# Fitting a minibinder to a strand and helix of a hydrolase

The surface this binder covers is a short strand bearing a tryptophan, the loops around it, and a neighbouring helix whose small alanines lie between long arginines. It belongs to cytidylyl-2-hydroxypropylphosphonate hydrolase from Streptomyces fradiae.

Target sequence: MTEAASEGTESFAFGAVVERRDELDGRPWISYPVRVVADTPELVAVHLSHGTRLTFGDDPFSWGPHPWQLFGDRWQSAGILQLHRPGRGHSVWVLRDADTGAFREWYVNVEAPWRRTPTGFSTLDHEIDLVVPADSRTLRWKDVEKFEERARIGHFSPEEATAIRAEAADVAREIAAGEQWWDTRWSRWEPPAGWNALLQSFETEGS

Starting minibinder, 74 residues: GEILTIEELKEKIAEEVEKAKEEFEENEDKKADVAEKEFEFEDEDGETKTATLVIIVALNEDGDTSAFISLVIR

In silico complex, binder last:
Amino acid sequence: MTEAASEGTESFAFGAVVERRDELDGRPWISYPVRVVADTPELVAVHLSHGTRLTFGDDPFSWGPHPWQLFGDRWQSAGILQLHRPGRGHSVWVLRDADTGAFREWYVNVEAPWRRTPTGFSTLDHEIDLVVPADSRTLRWKDVEKFEERARIGHFSPEEATAIRAEAADVAREIAAGEQWWDTRWSRWEPPAGWNALLQSFETEGS
Amino acid sequence: GEILTIEELKEKIAEEVEKAKEEFEENEDKKADVAEKEFEFEDEDGETKTATLVIIVALNEDGDTSAFISLVIR
């Protein structure tokens, strides 16, 4: 397979400002700008800066408003590096203490495999999260009961729910075996100086 | 392998989940434990199917033991 020309035309450059969105009901549920840290066949990495503007789609949505809307239209916590293995149904967020900036935990966000768009990347949260604290590497489940209730009431089809559980089990198994796919040195990565809050919003292109 | 009824399959799954939780409780470092099992069973149409069960036991955010289950039927 010859890959050079195709990959060159589809990748975003380091530092490019792109859209990261969750798409629900055929339109953006939440959208925010991020900077590209890596865009390769093996890794997409983007950074959400503190203070960045969050844009929420207009109600109604089948799942109701996006949960972050309750906290305002700016990302107020420490910046987040998000790591995604193309084709997988999750991303790994590098979470830091808001006051000290110290690495706190790997936050595994189970979500649709990222789809590339003209402006960036699209996914959709699948509720289940796994947490791996910096100091213990002790995996913890988060929101499993909420996911099961949402599946029971039809927010996910039975087929979708089965695939979501399988993805969560796969990544959990990898972590438990010490075979997580991401380089743990990312916990020490820092954004370049000058990567401040991003305030742009993105136009909806239609479904 | 014995071919289970659907009700026997449900009972076996519940048994494996409790066993996995008990084994996890004995684990002092509380790292996640993985259990994987296969069962053959007869579905409602009389066809023999294979159920692959994966159980991942870990703490939840409240610090309680939580078993996560993935079941795939083929």

All structures and effects here are computed rather than measured, each effect coming from a comparison of predicted interfaces.

The binder's second strand pairs with the target's backbone at Trp141, while its first and third strands reach the target's helix. Each design mutates the baseline, the best binder so far.

## The sheet against the target's helix

Problem: Do Ala32Trp, Glu36Trp, Asn60Leu and Ile69Tyr make the association less stable?

Solution: Yes, it is predicted to be far less stable, so the baseline stays. Originally, binder Ala32 touches target Leu139, binder Glu36 forms a salt bridge with target Arg173, and binder Asn60 has a backbone hydrogen bond with target Arg140. The mutant cannot be placed reliably. Lost charge and added bulk are both plausible causes.

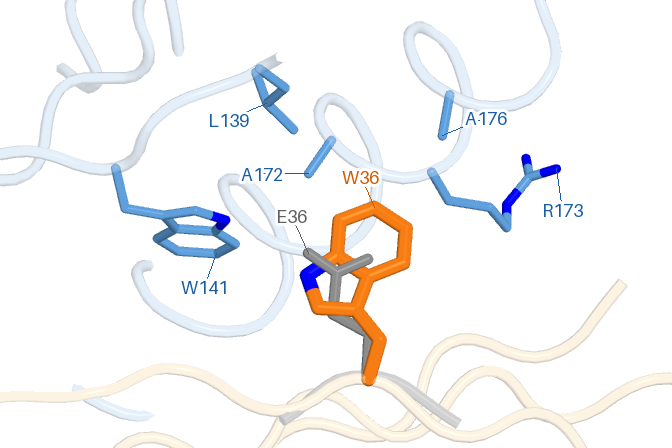
Glu36Trp near target Arg173 and Ala176, with the old binder overlaid on the new pose, the old side chain gray, the new one orange and target residues blue. Only one of the repeated predictions is pictured each time, with dashes for its possible hydrogen bonds; the description keeps to bonds found in a majority of the models.

Problem: Would Phe68Leu hurt how the binder sticks?

Solution: No, it is predicted to help greatly, and it enters the baseline. On the third strand, leucine keeps the ring's contacts with target Ile128, Trp141, Arg165, Ala168 and Ala169, giving up only Val144. Binder Ser66 now reaches Trp141 too. A smaller, flexible hydrophobe probably lets the sheet settle better.

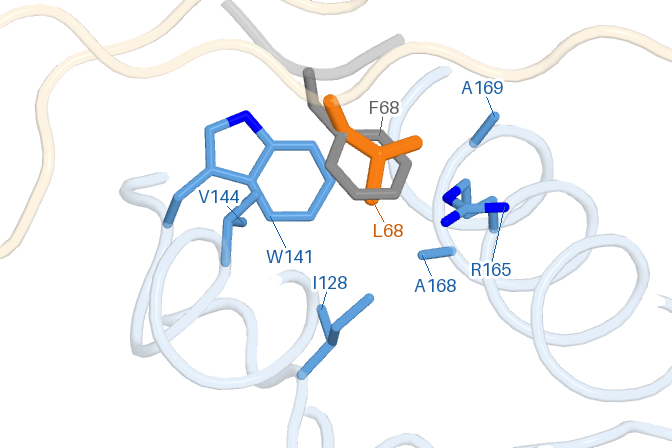
Phe68Leu among target Ile128, Trp141, Val144, Arg165, Ala168 and Ala169.

Problem: How does a design with Glu28Pro, Ile56Val and Leu71Pro compare with the baseline?

Solution: It probably matches the baseline and is set aside. On the second strand, Val56 still meets target Trp141 and Ala172 but loses Ala169, while nearby binder residues gain packing against target Arg173 and Val144. Neither proline has much contact with the target.

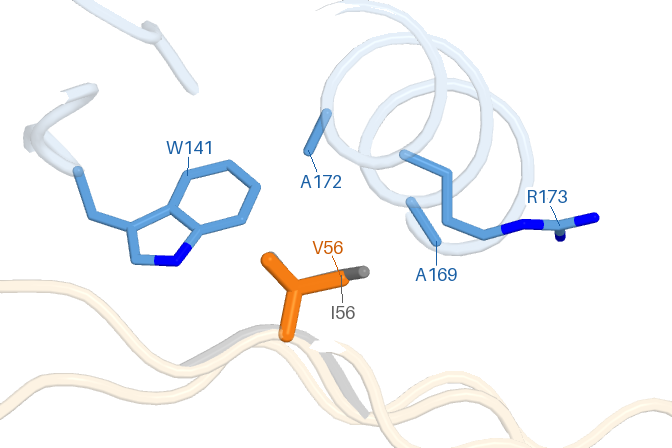
Ile56Val beside target Trp141, Ala169 and Ala172.

Problem: Do Ile56Val, Ser66Gln and Ile69Val destabilize the complex?

Solution: No, predicted stability improves, and all three are kept. Val56 preserves isoleucine's contacts, and position 69 still only grazes target Arg165. The longer Gln66, on the third strand, spans target Trp141 and Val144, where serine meets only Trp141. That reach may explain the gain, though it is not tested alone.

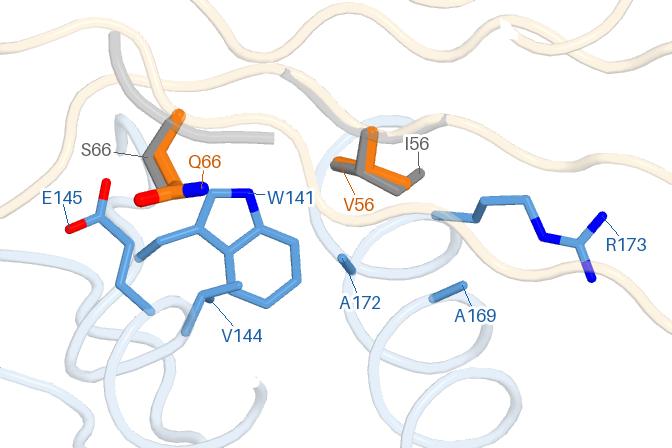
Ile56Val and Ser66Gln with target Trp141, Val144, Ala169 and Ala172.

## Around the paired strands

Problem: Would Lys10Glu, Lys31Leu and Ala58Gly weaken binding?

Solution: No real effect is predicted, and the baseline stands. In a binder loop, Leu31 gains packing against target Arg137, Thr138, Leu139 and Ile175. However, Gly58 nearly lets go of Leu139, and binder Glu61 loses its backbone bond to target Trp141, so gains and losses may cancel. Position 10, in the binder's helix, has no lasting contact.

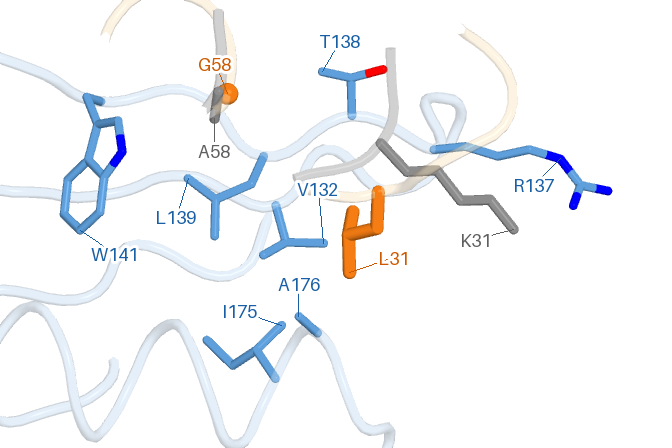
Lys31Leu and Ala58Gly near target Arg137, Thr138, Leu139 and Ile175.

Problem: How does Val56Thr fare against the baseline?

Solution: It probably falls far short and is dropped. Threonine still touches target Trp141 and Ala169, but loses Ala172 and the backbone bond to Trp141. Binder Glu36 also loses its salt bridge. Since threonine is about valine's size, the likely fault is a hydroxyl in a nonpolar site.

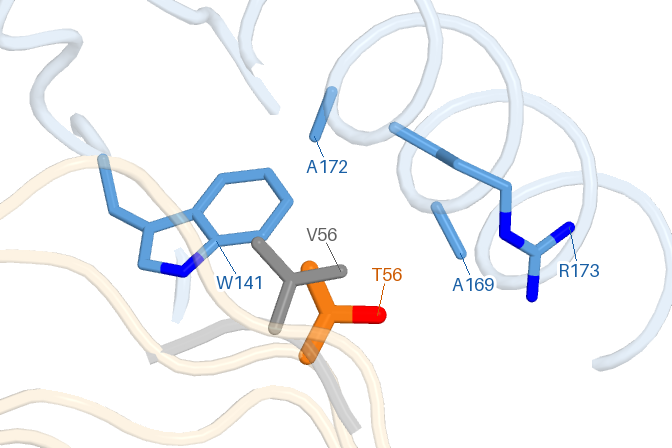
Val56Thr beside target Trp141, Ala169, Ala172 and Arg173.

Problem: Does Gln66Glu make the association less stable?

Solution: No, computed stability is about the same, and Gln66 stays. Glutamate keeps target Val144, loses Trp141 and hydrogen-bonds to the backbone of target Glu145. Repulsion between the two acids may offset that new bond.

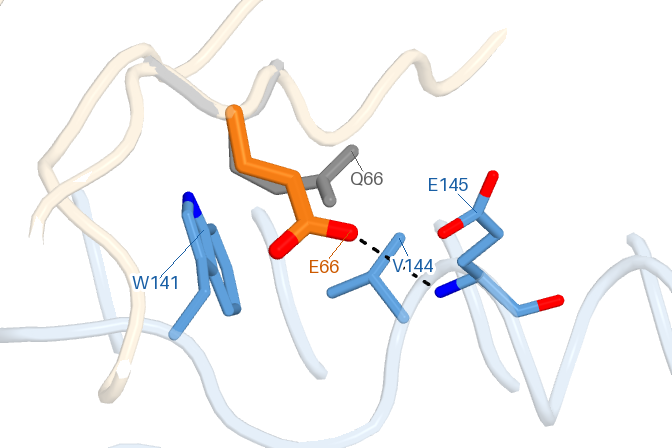
Gln66Glu with target Trp141, Val144 and Glu145.

Problem: Would Ala67Val loosen the binder's hold?

Solution: No, little change is expected, and it is not adopted. Either side chain at this third-strand position merely brushes target Val144, so the added carbons apparently find nothing to fill.

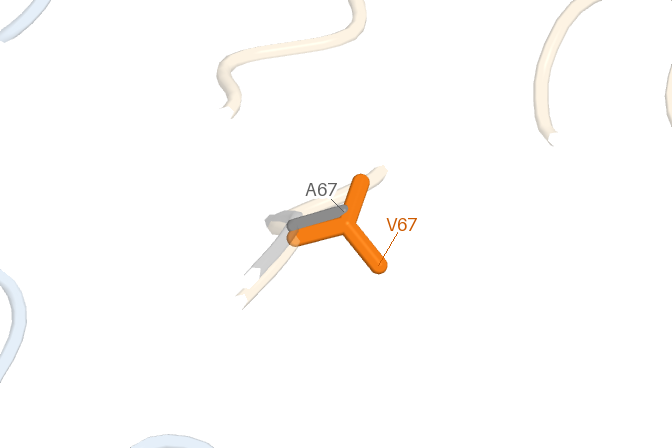
Ala67Val, with no target residue near enough to draw.

Problem: How does Ala58Ser compare with the baseline?

Solution: It probably does slightly worse, so alanine remains. Serine still rests against target Leu139 and adds a hydrogen bond to its backbone. That bond may not repay the cost of stripping water from a hydroxyl beside a leucine.

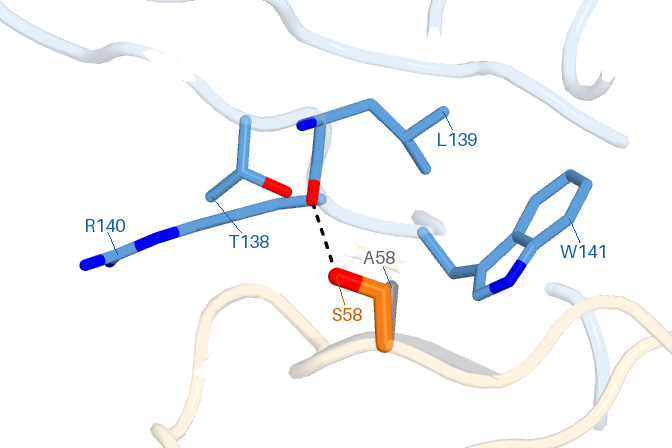
Ala58Ser beside target Thr138, Leu139, Arg140 and Trp141.

## The flanking loops and the sheet between them

Problem: Do Lys30Leu, Asp33Glu and Ala58Gly destabilize the complex?

Solution: No, modelled stability is similar, and the baseline holds. Binder Leu30 gains a backbone hydrogen bond with target Thr138, and binder Asp29 pairs with target Arg137, while Glu33 stays out of contact. Gly58 again loosens from target Leu139, and binder Glu61 loses its bond to Trp141, suggesting another even trade.

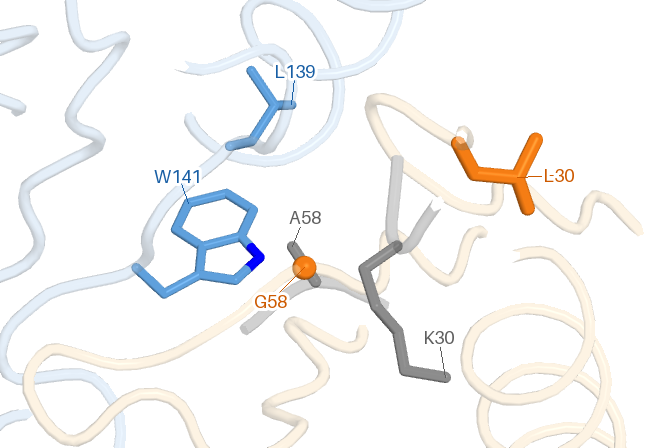
Ala58Gly and Lys30Leu with target Leu139 and Trp141.

Problem: Would Lys31His, Glu36Trp and Glu61Phe hurt how the binder sticks?

Solution: Yes, they are predicted to hurt badly, and none is kept. In the baseline, Glu36 pairs with target Arg173, while Glu61 bonds to target Trp141 and lies against Lys142. Replacing two acids near positive residues with aromatic rings could be costly, but there is no dependable pose to confirm it.

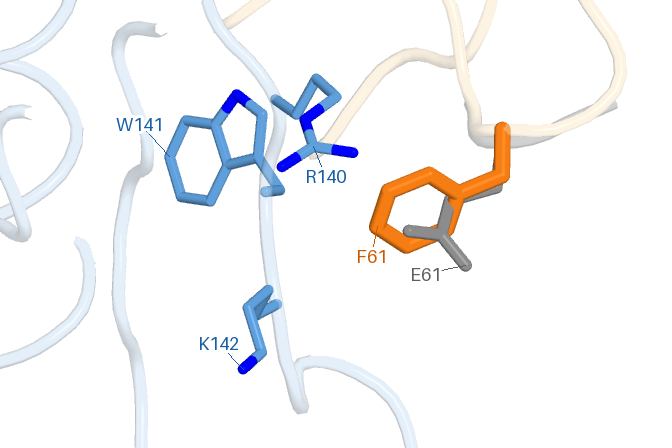
Glu61Phe near target Arg140, Trp141 and Lys142, with the old binder overlaid on the new pose.

Problem: How do Lys30Leu, Lys31Leu, Ala58Gly and Ala67Pro measure up?

Solution: They probably equal the baseline, which is retained. Leu31 spreads over target Arg137 through Leu139 and reaches Ile175 and Ala176, while Pro67 only skims the surface. Once more Gly58 comes with the loss of binder Glu61's backbone bond, and binder Val56 leaves target Ala169. The edge seems to gain at the centre's expense.

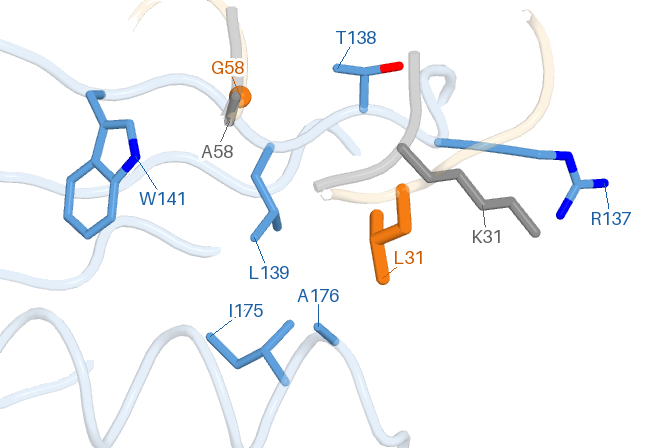
Lys31Leu and Ala58Gly near target Arg137, Leu139, Ile175 and Ala176.

Problem: Do Lys31Glu, Glu36Val, Leu59Lys and Leu68Phe make the association less stable?

Solution: Yes, predicted stability falls sharply, and the design is discarded. Its placement is too uncertain to read contacts from. It removes the acid facing target Arg173, alters a residue paired with target Trp141 and restores the less favorable Phe68, any of which may contribute.

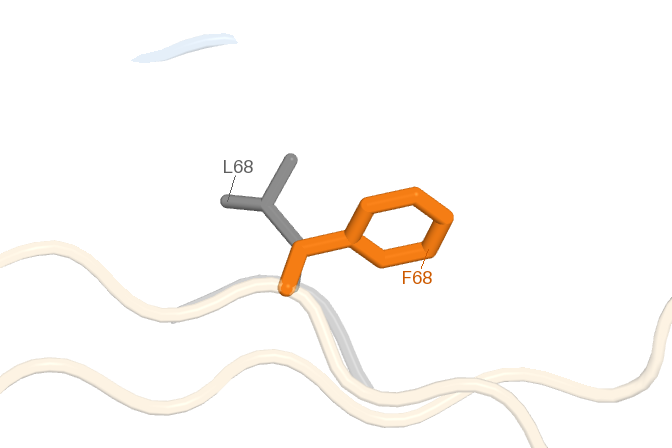
Leu68Phe, with the old binder overlaid on the new pose and no target residue near enough to draw.

Problem: Would Val56Lys, Gln66Leu and Leu68Met weaken binding?

Solution: Yes, a large loss is predicted, so the baseline stays. All three original residues lie against target Trp141, and the mutant finds no trustworthy pose. Given the threonine result, a buried charge at position 56 is the leading suspect, though the other mutations cannot be cleared.

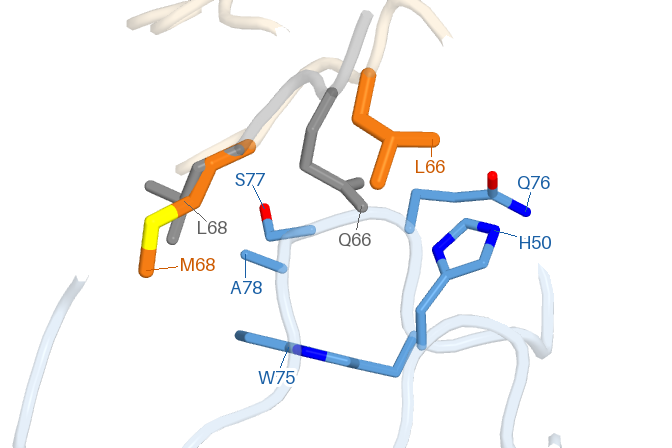
Leu68Met and Gln66Leu near target His50, Trp75 and Gln76, with the old binder overlaid on the new pose.

Problem: How do Lys31Leu, Thr52Asp, Ala67Pro and Ile73Val compare with the baseline?

Solution: They probably outperform it slightly, and all four are kept. Leu31 rests against target Arg137 and Thr138, where lysine hardly makes contact. Binder Leu59 gains target Arg140, and binder Leu68 gains target Val144. The other three mutated residues touch little or nothing. With Ala58 present, the loop gains contact without losing the bond at Glu61, which may explain the advantage, although no mutation is isolated.

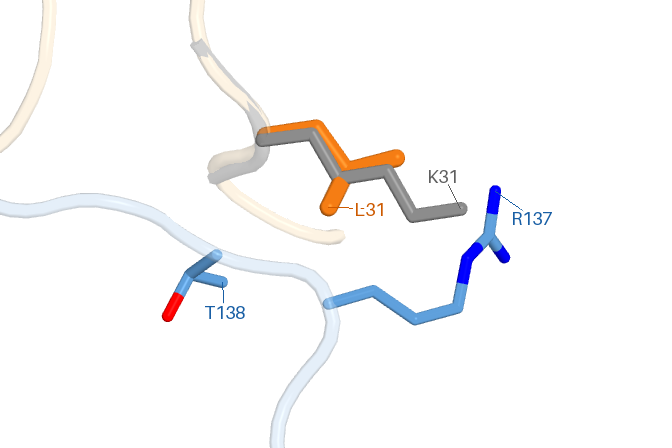
Lys31Leu beside target Arg137 and Thr138.

## The whole interface

This last design is the best overall and is predicted to bind far better than the start. It carries Lys31Leu, Thr52Asp, Ile56Val, Ser66Gln, Ala67Pro, Phe68Leu, Ile69Val and Ile73Val.

Final sequence: GEILTIEELKEKIAEEVEKAKEEFEENEDKLADVAEKEFEFEDEDGETKTADLVIVVALNEDGDTQPLVSLVVR

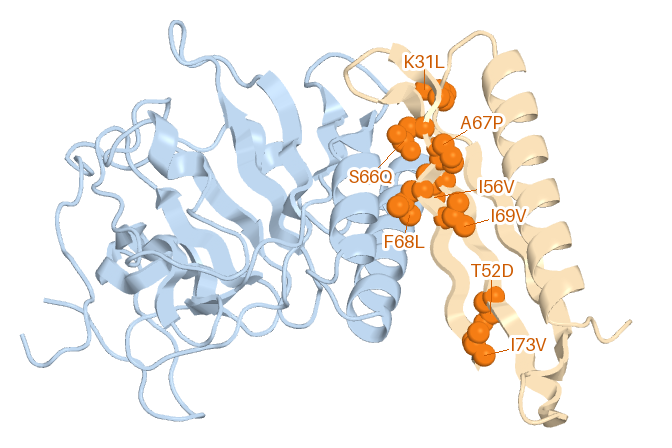
The final complex, with the target pale blue, the binder pale orange and side chains that differ from the start as orange spheres.

The predictions favor modest aliphatic side chains against target Trp141 and the helix alanines: leucine at binder position 68, and valine or isoleucine at 56. They favor keeping the backbone bonds from binder positions 59 and 61 to Trp141, with alanine at 58 against target Leu139. More tentatively, they favor glutamine or glutamate at 66 reaching target Val144, leucine at 31 on the target's loop, and glutamate at 36 opposite target Arg173. Every design lacking that glutamate fares far worse, though each carries other mutations.

The predictions disfavor polar side chains at 56, phenylalanine at 68 and, mildly, serine at 58. Extra contacts at the rim bring no predicted benefit when the central strand pairing loosens in exchange.